# Designing a nanobody against a carrier domain-containing protein

The target is a carrier domain-containing protein from Candidatus Thioglobus autotrophicus.

Target sequence, possibly a single domain: MKPNTVDAMHDLIKEIQKTLPMDKIKADFCSDTCSGCSLKLITFLSTEIEHWQFQLNQGIIPNFSDLNKLAKMAKKIQAVLLKNHLI

Starting nanobody, numbered sequentially along the chain: QVQLQESGGGLVQAGGSLRLSCAASGTIFSSYNMGWYRQAPGKERELVAGIDTDGDTDYADSVKSRFTISRDNAKNTVYLQMNSLKPEDTAVYYCAAWSYGRFYTAYWGQGTQVTVSS

This is the structural model for those sequences.
């Protein structure tokens, strides 16, 4: 039983939503020169967060692999946004 | 910063046991999740066992009931007791410490070889 991983997932999601522009839709995020459009990356991350919020509500207990995947994804997306001067 | 030093690897016959130790340096040991990953030749590195700061554990399915992770915060040390070893457990075992601050921060040991002969 791993109640700390439930708390950790909630905290990780909160940190991501606080740090990255998850609820913004901006035309400036996308450029016609990029296949890895920043809006698409944010949308993908938002979908993964909604997935985990639903699973937590269903009582599913995440493991370290689940936490690590989401955390690494968020870190990579943050790096892309910084490189593209969007944050 | 956290530095990790593994020990306890070696050669053991199938069915045998080994105990790996990982000594952590630094003042932040009690704030990090700790655990063991392993990597066999030609395979991806996989999480074998993890333990959080409250002592709750998580294991890969392939090692459940055979491996036990524990931590001694007074000694800044994490242990992996490996019982009923099989040839497929042969790998380099890495100690890891990680937290979800800044989304993900991780430190790795240099690795210790575990070889299980049939």
């Amino acid at each position: 039983m791993k109640p700390n991983t439930v708390d950790a997932m909630h905290d990780l999601i909160k940190e991501i939503q606080k740090t990255l522009p998850m609820d913004k839709i901006k035309a400036d995020f996308c450029s016609d020169t990029c296949s890895g459009c920043s809006l698409k990356l944010i949308t993908f991350l938002s979908t993964e967060i909604e997935h985990w919020q639903f699973q937590l509500n269903q009582g599913i207990i995440p493991n370290f692999s689940d936490l690590n995947k989401l955390a690494k994804m968020a870190k990579k997306i943050q790096a892309v946004l910084l490189k593209n001067h969007l944050i | 910063q956290v530095q990790l030093q593994e020990s306890g690897g070696g050669l053991v016959q199938a069915g045998g046991s080994l105990r790996l130790s990982c000594a952590a340096s630094g003042t932040i040991f009690s704030s990090y999740n700790m655990g063991w990953y392993r990597q066999a030749p030609g395979k991806e590195r996989e999480l074998v066992a993890g333990i959080d700061t409250d002592g709750d554990t998580d294991y890969a399915d392939s090692v459940k009931s055979r491996f036990t992770i524990s931590r001694d915060n007074a000694k800044n040390t994490v242990y992996l007791q490996m019982n009923s070893l099989k040839p497929e457990d042969t790998a380099v075992y890495y100690c890891a410490a990680w937290s979800y601050g800044r989304f993900y921060t991780a430190y790795w040991g240099q690795g210790t070889q575990v070889t299980v002969s049939s």

All structures and outcomes here are computed rather than measured, so experiments could tell a different story.

## Candidate 1

Q: Binder G50 grazes target F64, and binder R102 grazes target K75. What follows from G to N at position 50 and R to K at position 102?

A: The candidate ranks far lower than the starting design, which remains the reference. It has no reliable predicted placement. Asparagine may crowd F64, though either substitution could be responsible.

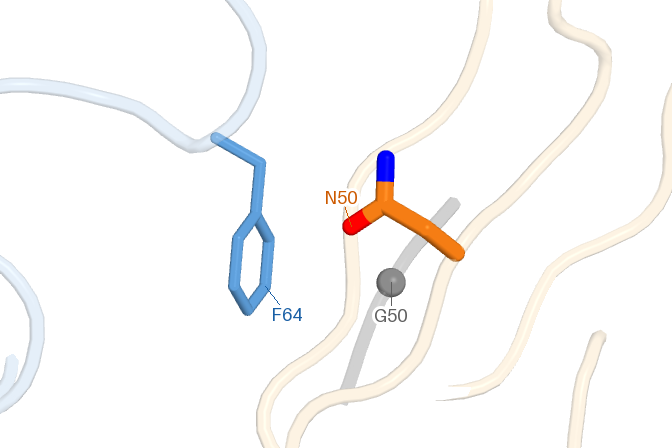
G to N at position 50 near target F64, with the old residue gray, the new orange and the target blue. The close-ups each come from a single predicted structure, whose polar contacts are dashed; the text counts only contacts that most of the models share.

## Candidate 2

Q: How about G to D at position 50, beside target F64, with D to Q at position 54, where the binder's aspartate hydrogen-bonds to target N4?

A: The calculation strongly disfavors the pair and leaves the complex uncertain. A charge beside an aromatic ring may be costly, as may disturbing the hydrogen bond.

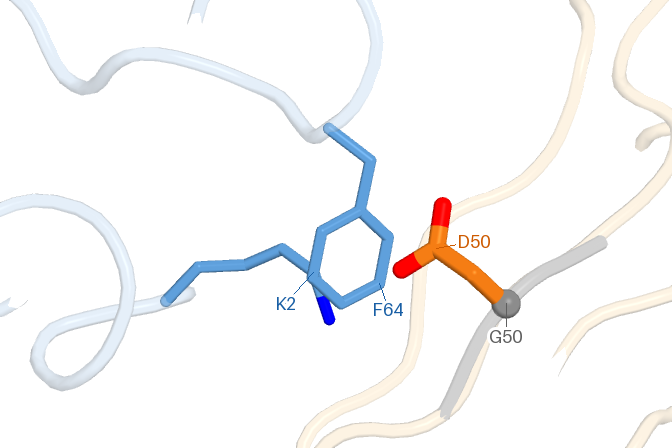
G to D at position 50, overlaid on the reference pose, with target K2 and F64.

## Candidate 3

Q: Binder T57 makes no lasting contact, while Y104 lies against target N68, A71 and K72. What do T to V at position 57 and Y to L at position 104 do?

A: The ranking is essentially unchanged, and the reference stays. L104 keeps the K72 contact and a backbone hydrogen bond to target K75. Binder F103 gains target L12 and A71 while losing L20, and such shifts may offset the missing ring.

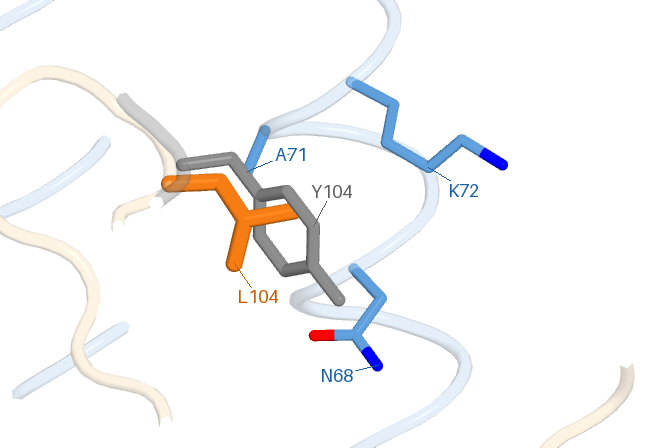
Y to L at position 104, with target N68, A71 and K72.

## Candidate 4

Q: Binder D56 skims target residues M1 to N4, while D58 rests against target N63 and F64 and hydrogen-bonds to the F64 backbone. How do D to G at position 56 and D to E at position 58 fare?

A: They rank far higher, and both enter the reference. E58 keeps the same partners and G56 has no steady contact. Binder D52 now reaches F64, while D54 loses its hydrogen bond to N4. The longer acid may fit more comfortably, or glycine may relax the loop.

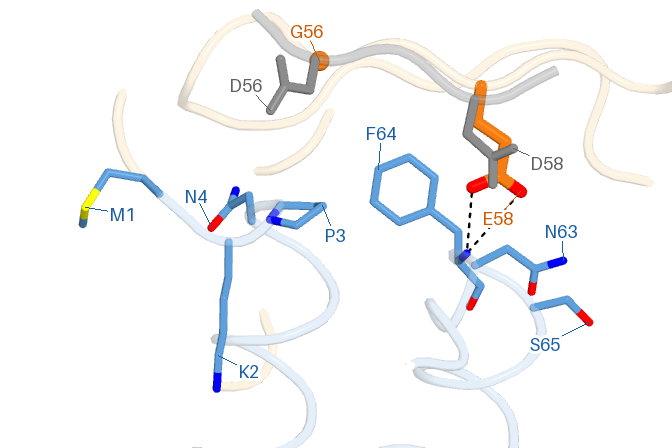
D to G at position 56 and D to E at position 58, with target M1 to N4, N63 and F64.

## Candidate 5

Q: Binder G50 and E58 both border target F64, with E58 bonded to its backbone. What comes of G to F at position 50 and E to Q at position 58?

A: This candidate ranks far below the reference and cannot be placed with confidence. The ring may lack room, and a neutral amide may be a poorer backbone partner.

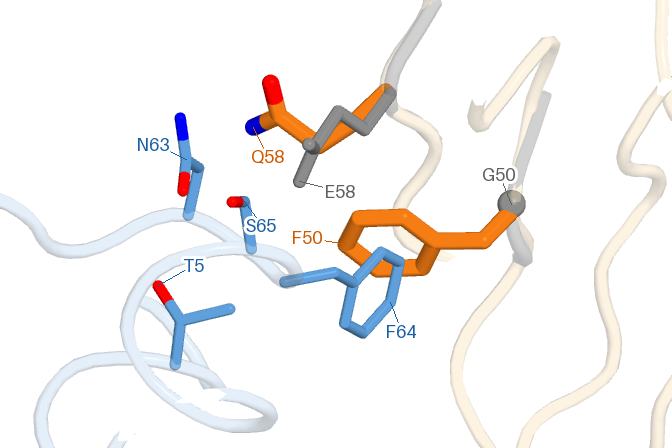
G to F at position 50 and E to Q at position 58, overlaid on the reference pose near target N63 and F64.

## Candidate 6

Q: Binder I51 brushes target F64, while F103 nestles among target E15, I16, T19, L20, A74, K75 and Q78. What about I to T at position 51 with F to P at position 103?

A: They are heavily disfavored, with no dependable binding geometry. Proline probably cannot fill this pocket between helices, and it may bend the CDR3 loop.

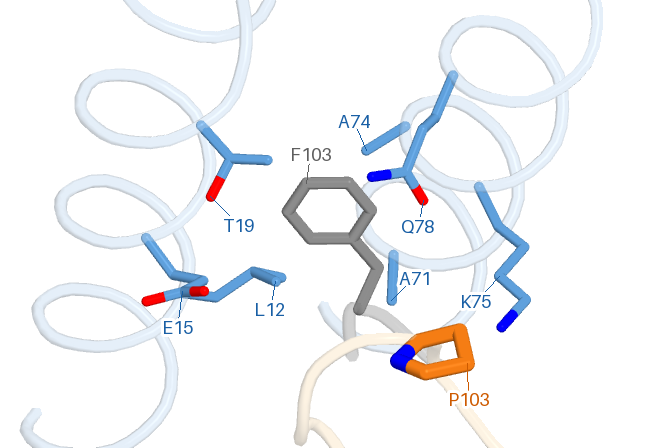
F to P at position 103, overlaid on the reference pose near target E15, T19 and K75.

## Candidate 7

Q: Take R to K at position 102, at the edge of target K75, and F to W at position 103, in the helical pocket. Where does this rank?

A: Far lower, and the model settles on no clear arrangement. Tryptophan may be too bulky for the pocket, although lysine's share is unknown.

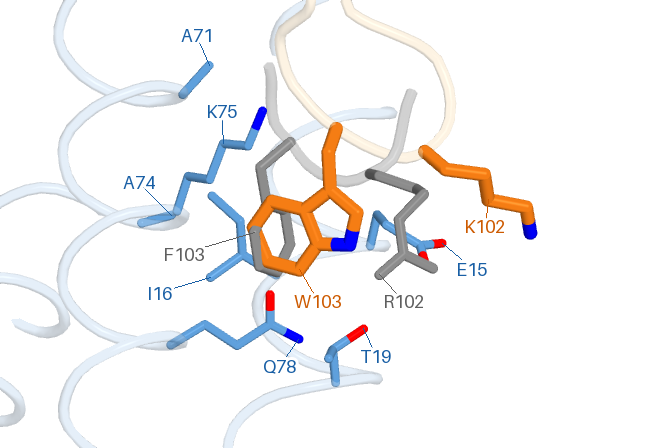
R to K at position 102 and F to W at position 103, with target I16, T19 and K75.

## Candidate 8

Q: Binder E58 bonds to the target F64 backbone, and Y104 covers target N68, A71 and K72. What happens with E to P at position 58 and Y to F at position 104?

A: The calculation strongly disfavors them and gives no trustworthy contacts. Since candidate 3 tolerates leucine at 104, suspicion falls on proline, which removes a hydrogen-bonding side chain.

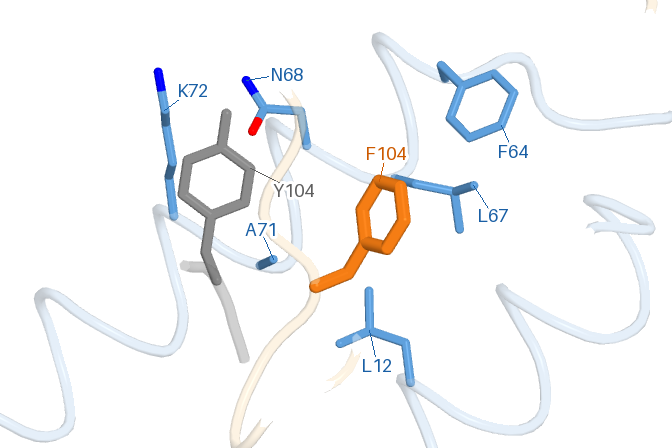
Y to F at position 104, with target N68, A71 and K72.

## Candidate 9

Q: Consider I to V at position 51, on the fringe of target F64, and F to K at position 103, replacing the ring beside target I16 and L20. What is the result?

A: It ranks much lower, with its placement unresolved. Burying a charge in a partly hydrophobic pocket is a likelier cause than trimming isoleucine.

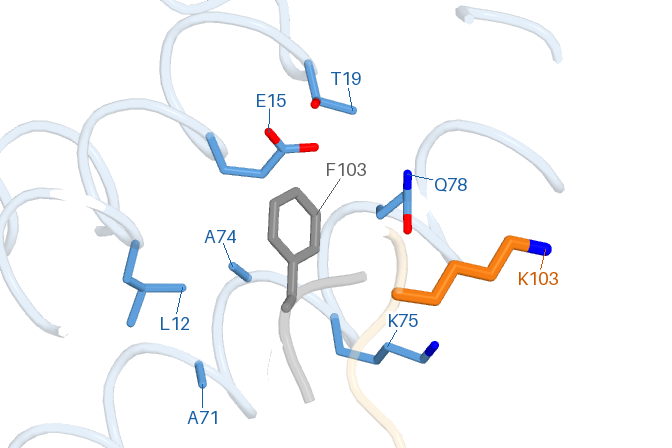
F to K at position 103, overlaid on the reference pose near target E15, A74 and K75.

## Candidate 10

Q: Binder Y100 meets target L67, N68 and A71, hydrogen-bonding to N68, and Y104 sits along the same helix. How do Y to F at position 100 and Y to A at position 104 compare?

A: They fall far below the reference, and no convincing complex emerges. Losing a bonding hydroxyl and a whole ring together may leave this helix poorly covered.

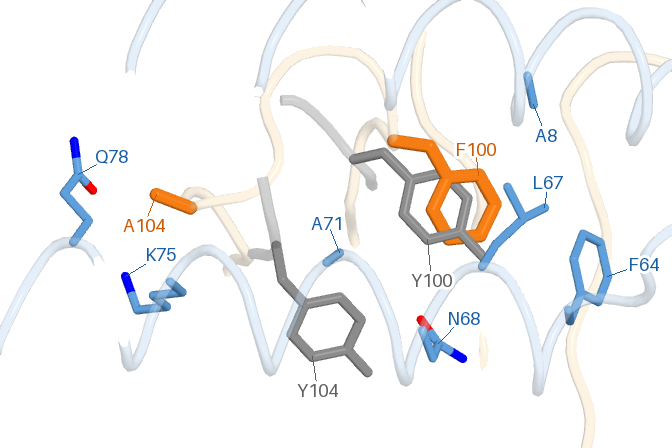
Y to F at position 100 and Y to A at position 104, with target L67, N68 and A71.

## Candidate 11

Q: What about G to H at position 50, next to target F64, plus F to M at position 103, in the helical pocket?

A: The combination is strongly disfavored, and its geometry is uncertain. Methionine stays hydrophobic, so crowding by histidine is a plausible, unproven explanation.

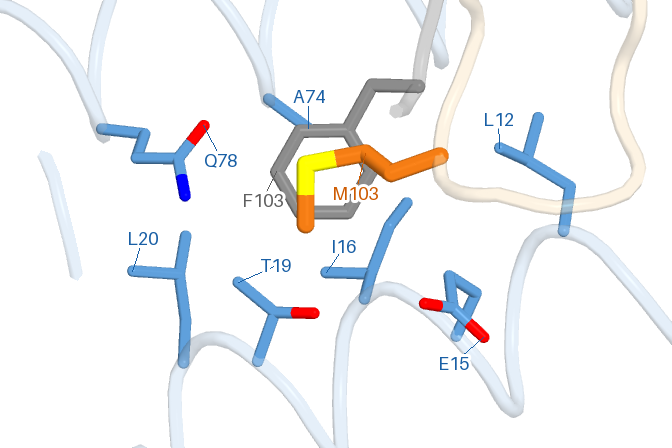
F to M at position 103, with target I16, T19 and L20.

## Candidate 12

Q: Binder S31 has no steady partner, and D54 now only brushes target N4. What do S to L at position 31 and D to R at position 54 bring?

A: The calculation favors them, and both join the reference. L31 makes no lasting contact and R54 merely grazes target M1, so the benefit may be indirect. Binder T57 gains a backbone-to-backbone hydrogen bond with M1, while D52 meets target P3 and bonds to the N4 backbone. Binder N33 loses contact with target F64.

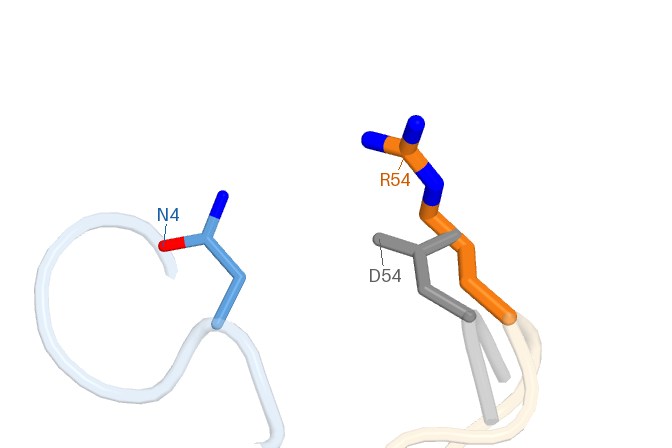
D to R at position 54, with target N4.

## Candidate 13

Q: Binder R102 bonds through its backbone to target K75, with their positive charges close together, while A106 has no regular contact. What follows from R to N at position 102 and A to E at position 106?

A: The candidate ranks about level, and neither substitution is kept. N102 preserves the bond without the like charge, and E106 forms a salt bridge with target K72. These seemingly helpful contacts do not explain the flat result.

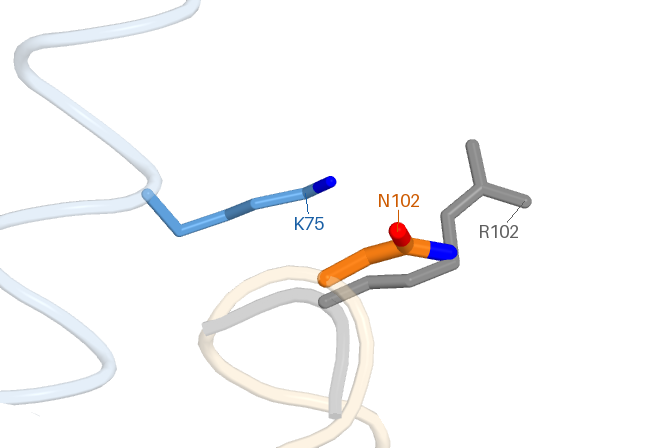
R to N at position 102, with target K75.

## Candidate 14

Q: Binder G56 skims target M1, K2 and P3, and F103 fills the helical pocket. How do G to D at position 56 and F to L at position 103 fare?

A: The calculation has no real preference, so the reference stands. L103 keeps every pocket contact except target L20, suggesting that a branched hydrophobic side chain can serve. D56 grazes target N4, and binder D52 and R54 bond to N4 as the bonds to the M1 and N4 backbones disappear.

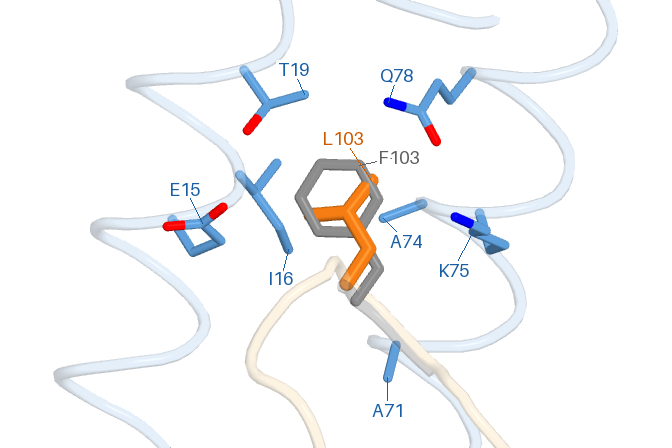
F to L at position 103, with target I16, T19 and A74.

## Candidate 15

Q: Binder D52 touches target P3 and F64 and bonds to the target N4 backbone, with G56 also near P3. What of D to L at position 52 and G to L at position 56?

A: They rank far lower, without a reliable docking arrangement. Leucine cannot replace aspartate's hydrogen bond, and added bulk may crowd the start of the target chain.

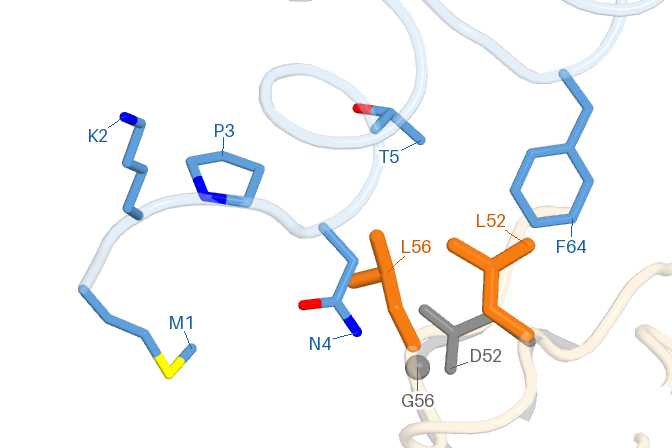
D to L at position 52 and G to L at position 56, with target P3, N4 and F64.

## Candidate 16

Q: Where does the binder land with R to K at position 102, beside target K75, and F to Q at position 103, in the helical pocket?

A: Far below the reference. K102 only brushes target E15. Q103 bonds through its backbone to target E15 and K75 but nestles against T19 alone, and binder Y100 shifts toward target A8 and L12. A polar amide seems a poor filling for this pocket.

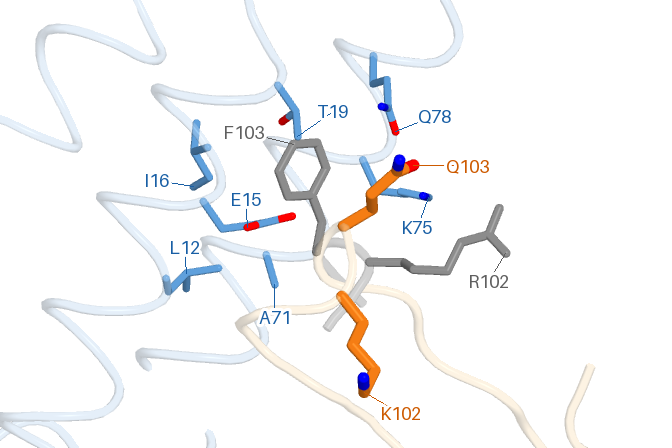
R to K at position 102 and F to Q at position 103, with target E15, T19 and K75.

## Candidate 17

Q: Binder I51 lightly contacts target F64, while Y100 lies against target L67, N68 and A71. What happens with I to T at position 51 and Y to A at position 100?

A: The pair is sharply disfavored, leaving the binding mode unclear. Alanine offers neither tyrosine's surface nor its hydrogen bond to N68, which probably matters, though threonine may contribute.

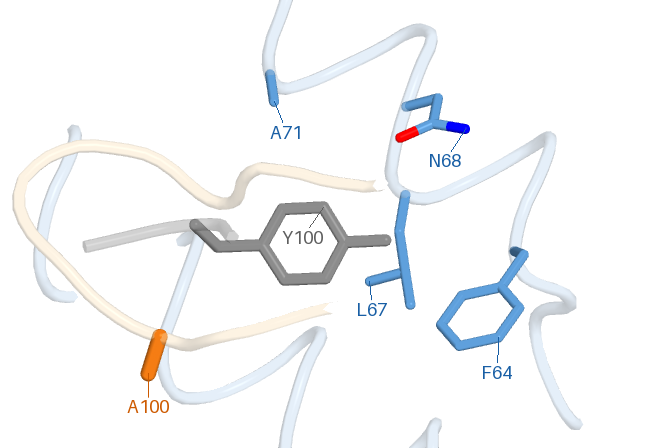
Y to A at position 100, with target L67, N68 and A71.

## Candidate 18

Q: Binder G50 and D52 both adjoin target F64, and D52 bonds to the target N4 backbone. How do G to A at position 50 and D to N at position 52 rank?

A: Much lower. A50 now contacts F64 and N52 rests against N4 without that bond. Binder L47 loses F64, and T57 and W98 lose hydrogen bonds to target M1 and N68, respectively. Even a methyl group may disturb the fit, but the lost charge could also matter.

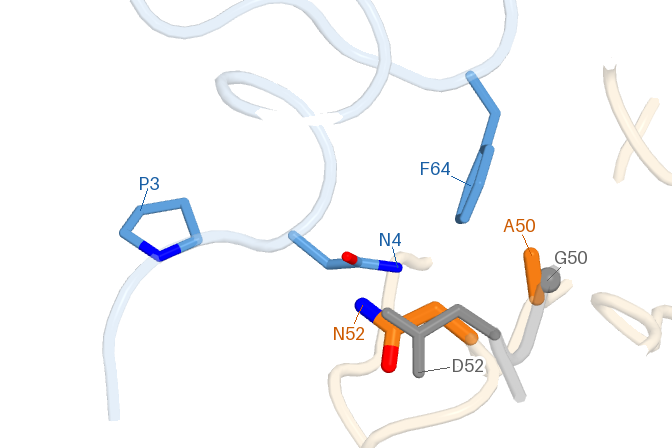
G to A at position 50 and D to N at position 52, with target P3, N4 and F64.

## Candidate 19

Q: Binder G56 skims target M1 to P3, and E58 contacts target N63 and F64. What comes of G to D at position 56 and E to D at position 58?

A: The candidate ranks lower and is set aside. D58 keeps its bond to the F64 backbone but loses N63, D56 grazes target N4, and the bonds to the M1 and N4 backbones vanish. Since candidate 14 tolerates D56, the shorter acid at 58 is the likelier cause, though it is never tested alone.

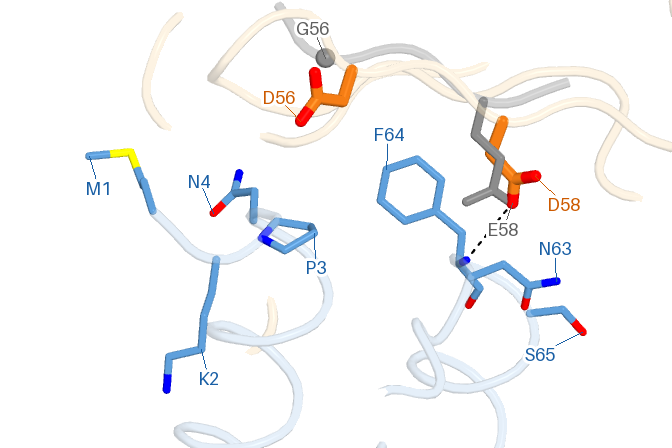
G to D at position 56 and E to D at position 58, with target N4, N63 and F64.

## What the predictions favor

The best design is candidate 12, which carries L31, R54, G56 and E58 and ranks far higher than the start, with a confidently predicted interface.

Its sequence: QVQLQESGGGLVQAGGSLRLSCAASGTIFSLYNMGWYRQAPGKERELVAGIDTRGGTEYADSVKSRFTISRDNAKNTVYLQMNSLKPEDTAVYYCAAWSYGRFYTAYWGQGTQVTVSS

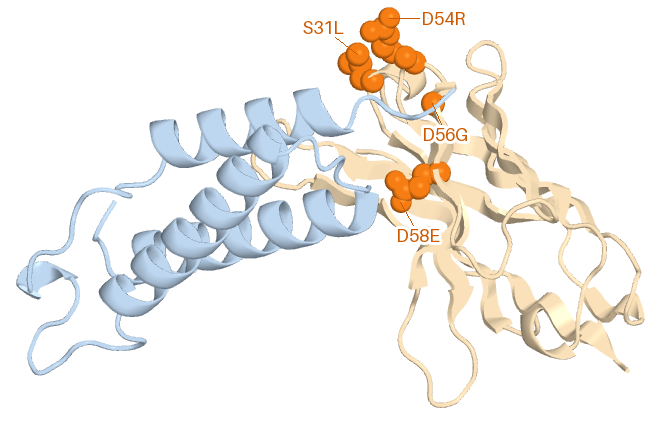
The final complex, with the target pale blue, the binder pale orange and the substituted side chains as orange spheres.

Along the target's helices, the predictions favor hydrophobic CDR3 side chains. Binder position 103 suits phenylalanine and appears to accept leucine, whereas candidates with proline, tryptophan, lysine, methionine or glutamine there rank far lower. Binder Y100 supplies a ring and a hydrogen bond to target N68, and position 104 accommodates tyrosine or leucine.

Around target F64, the favored arrangement uses binder L47 and W98 for packing, glutamate at 58 for the backbone hydrogen bond, and glycine at 50, where every candidate with a side chain is strongly disfavored. At the start of the target chain, it uses aspartate at 52 and the T57 backbone to hydrogen-bond with the target backbone.

Because the substitutions come in pairs, these individual preferences remain inferences. Together they argue against crowding target F64, putting polar groups in the helical pocket, or stripping hydrogen-bonding groups from binder positions 52, 58 and 100.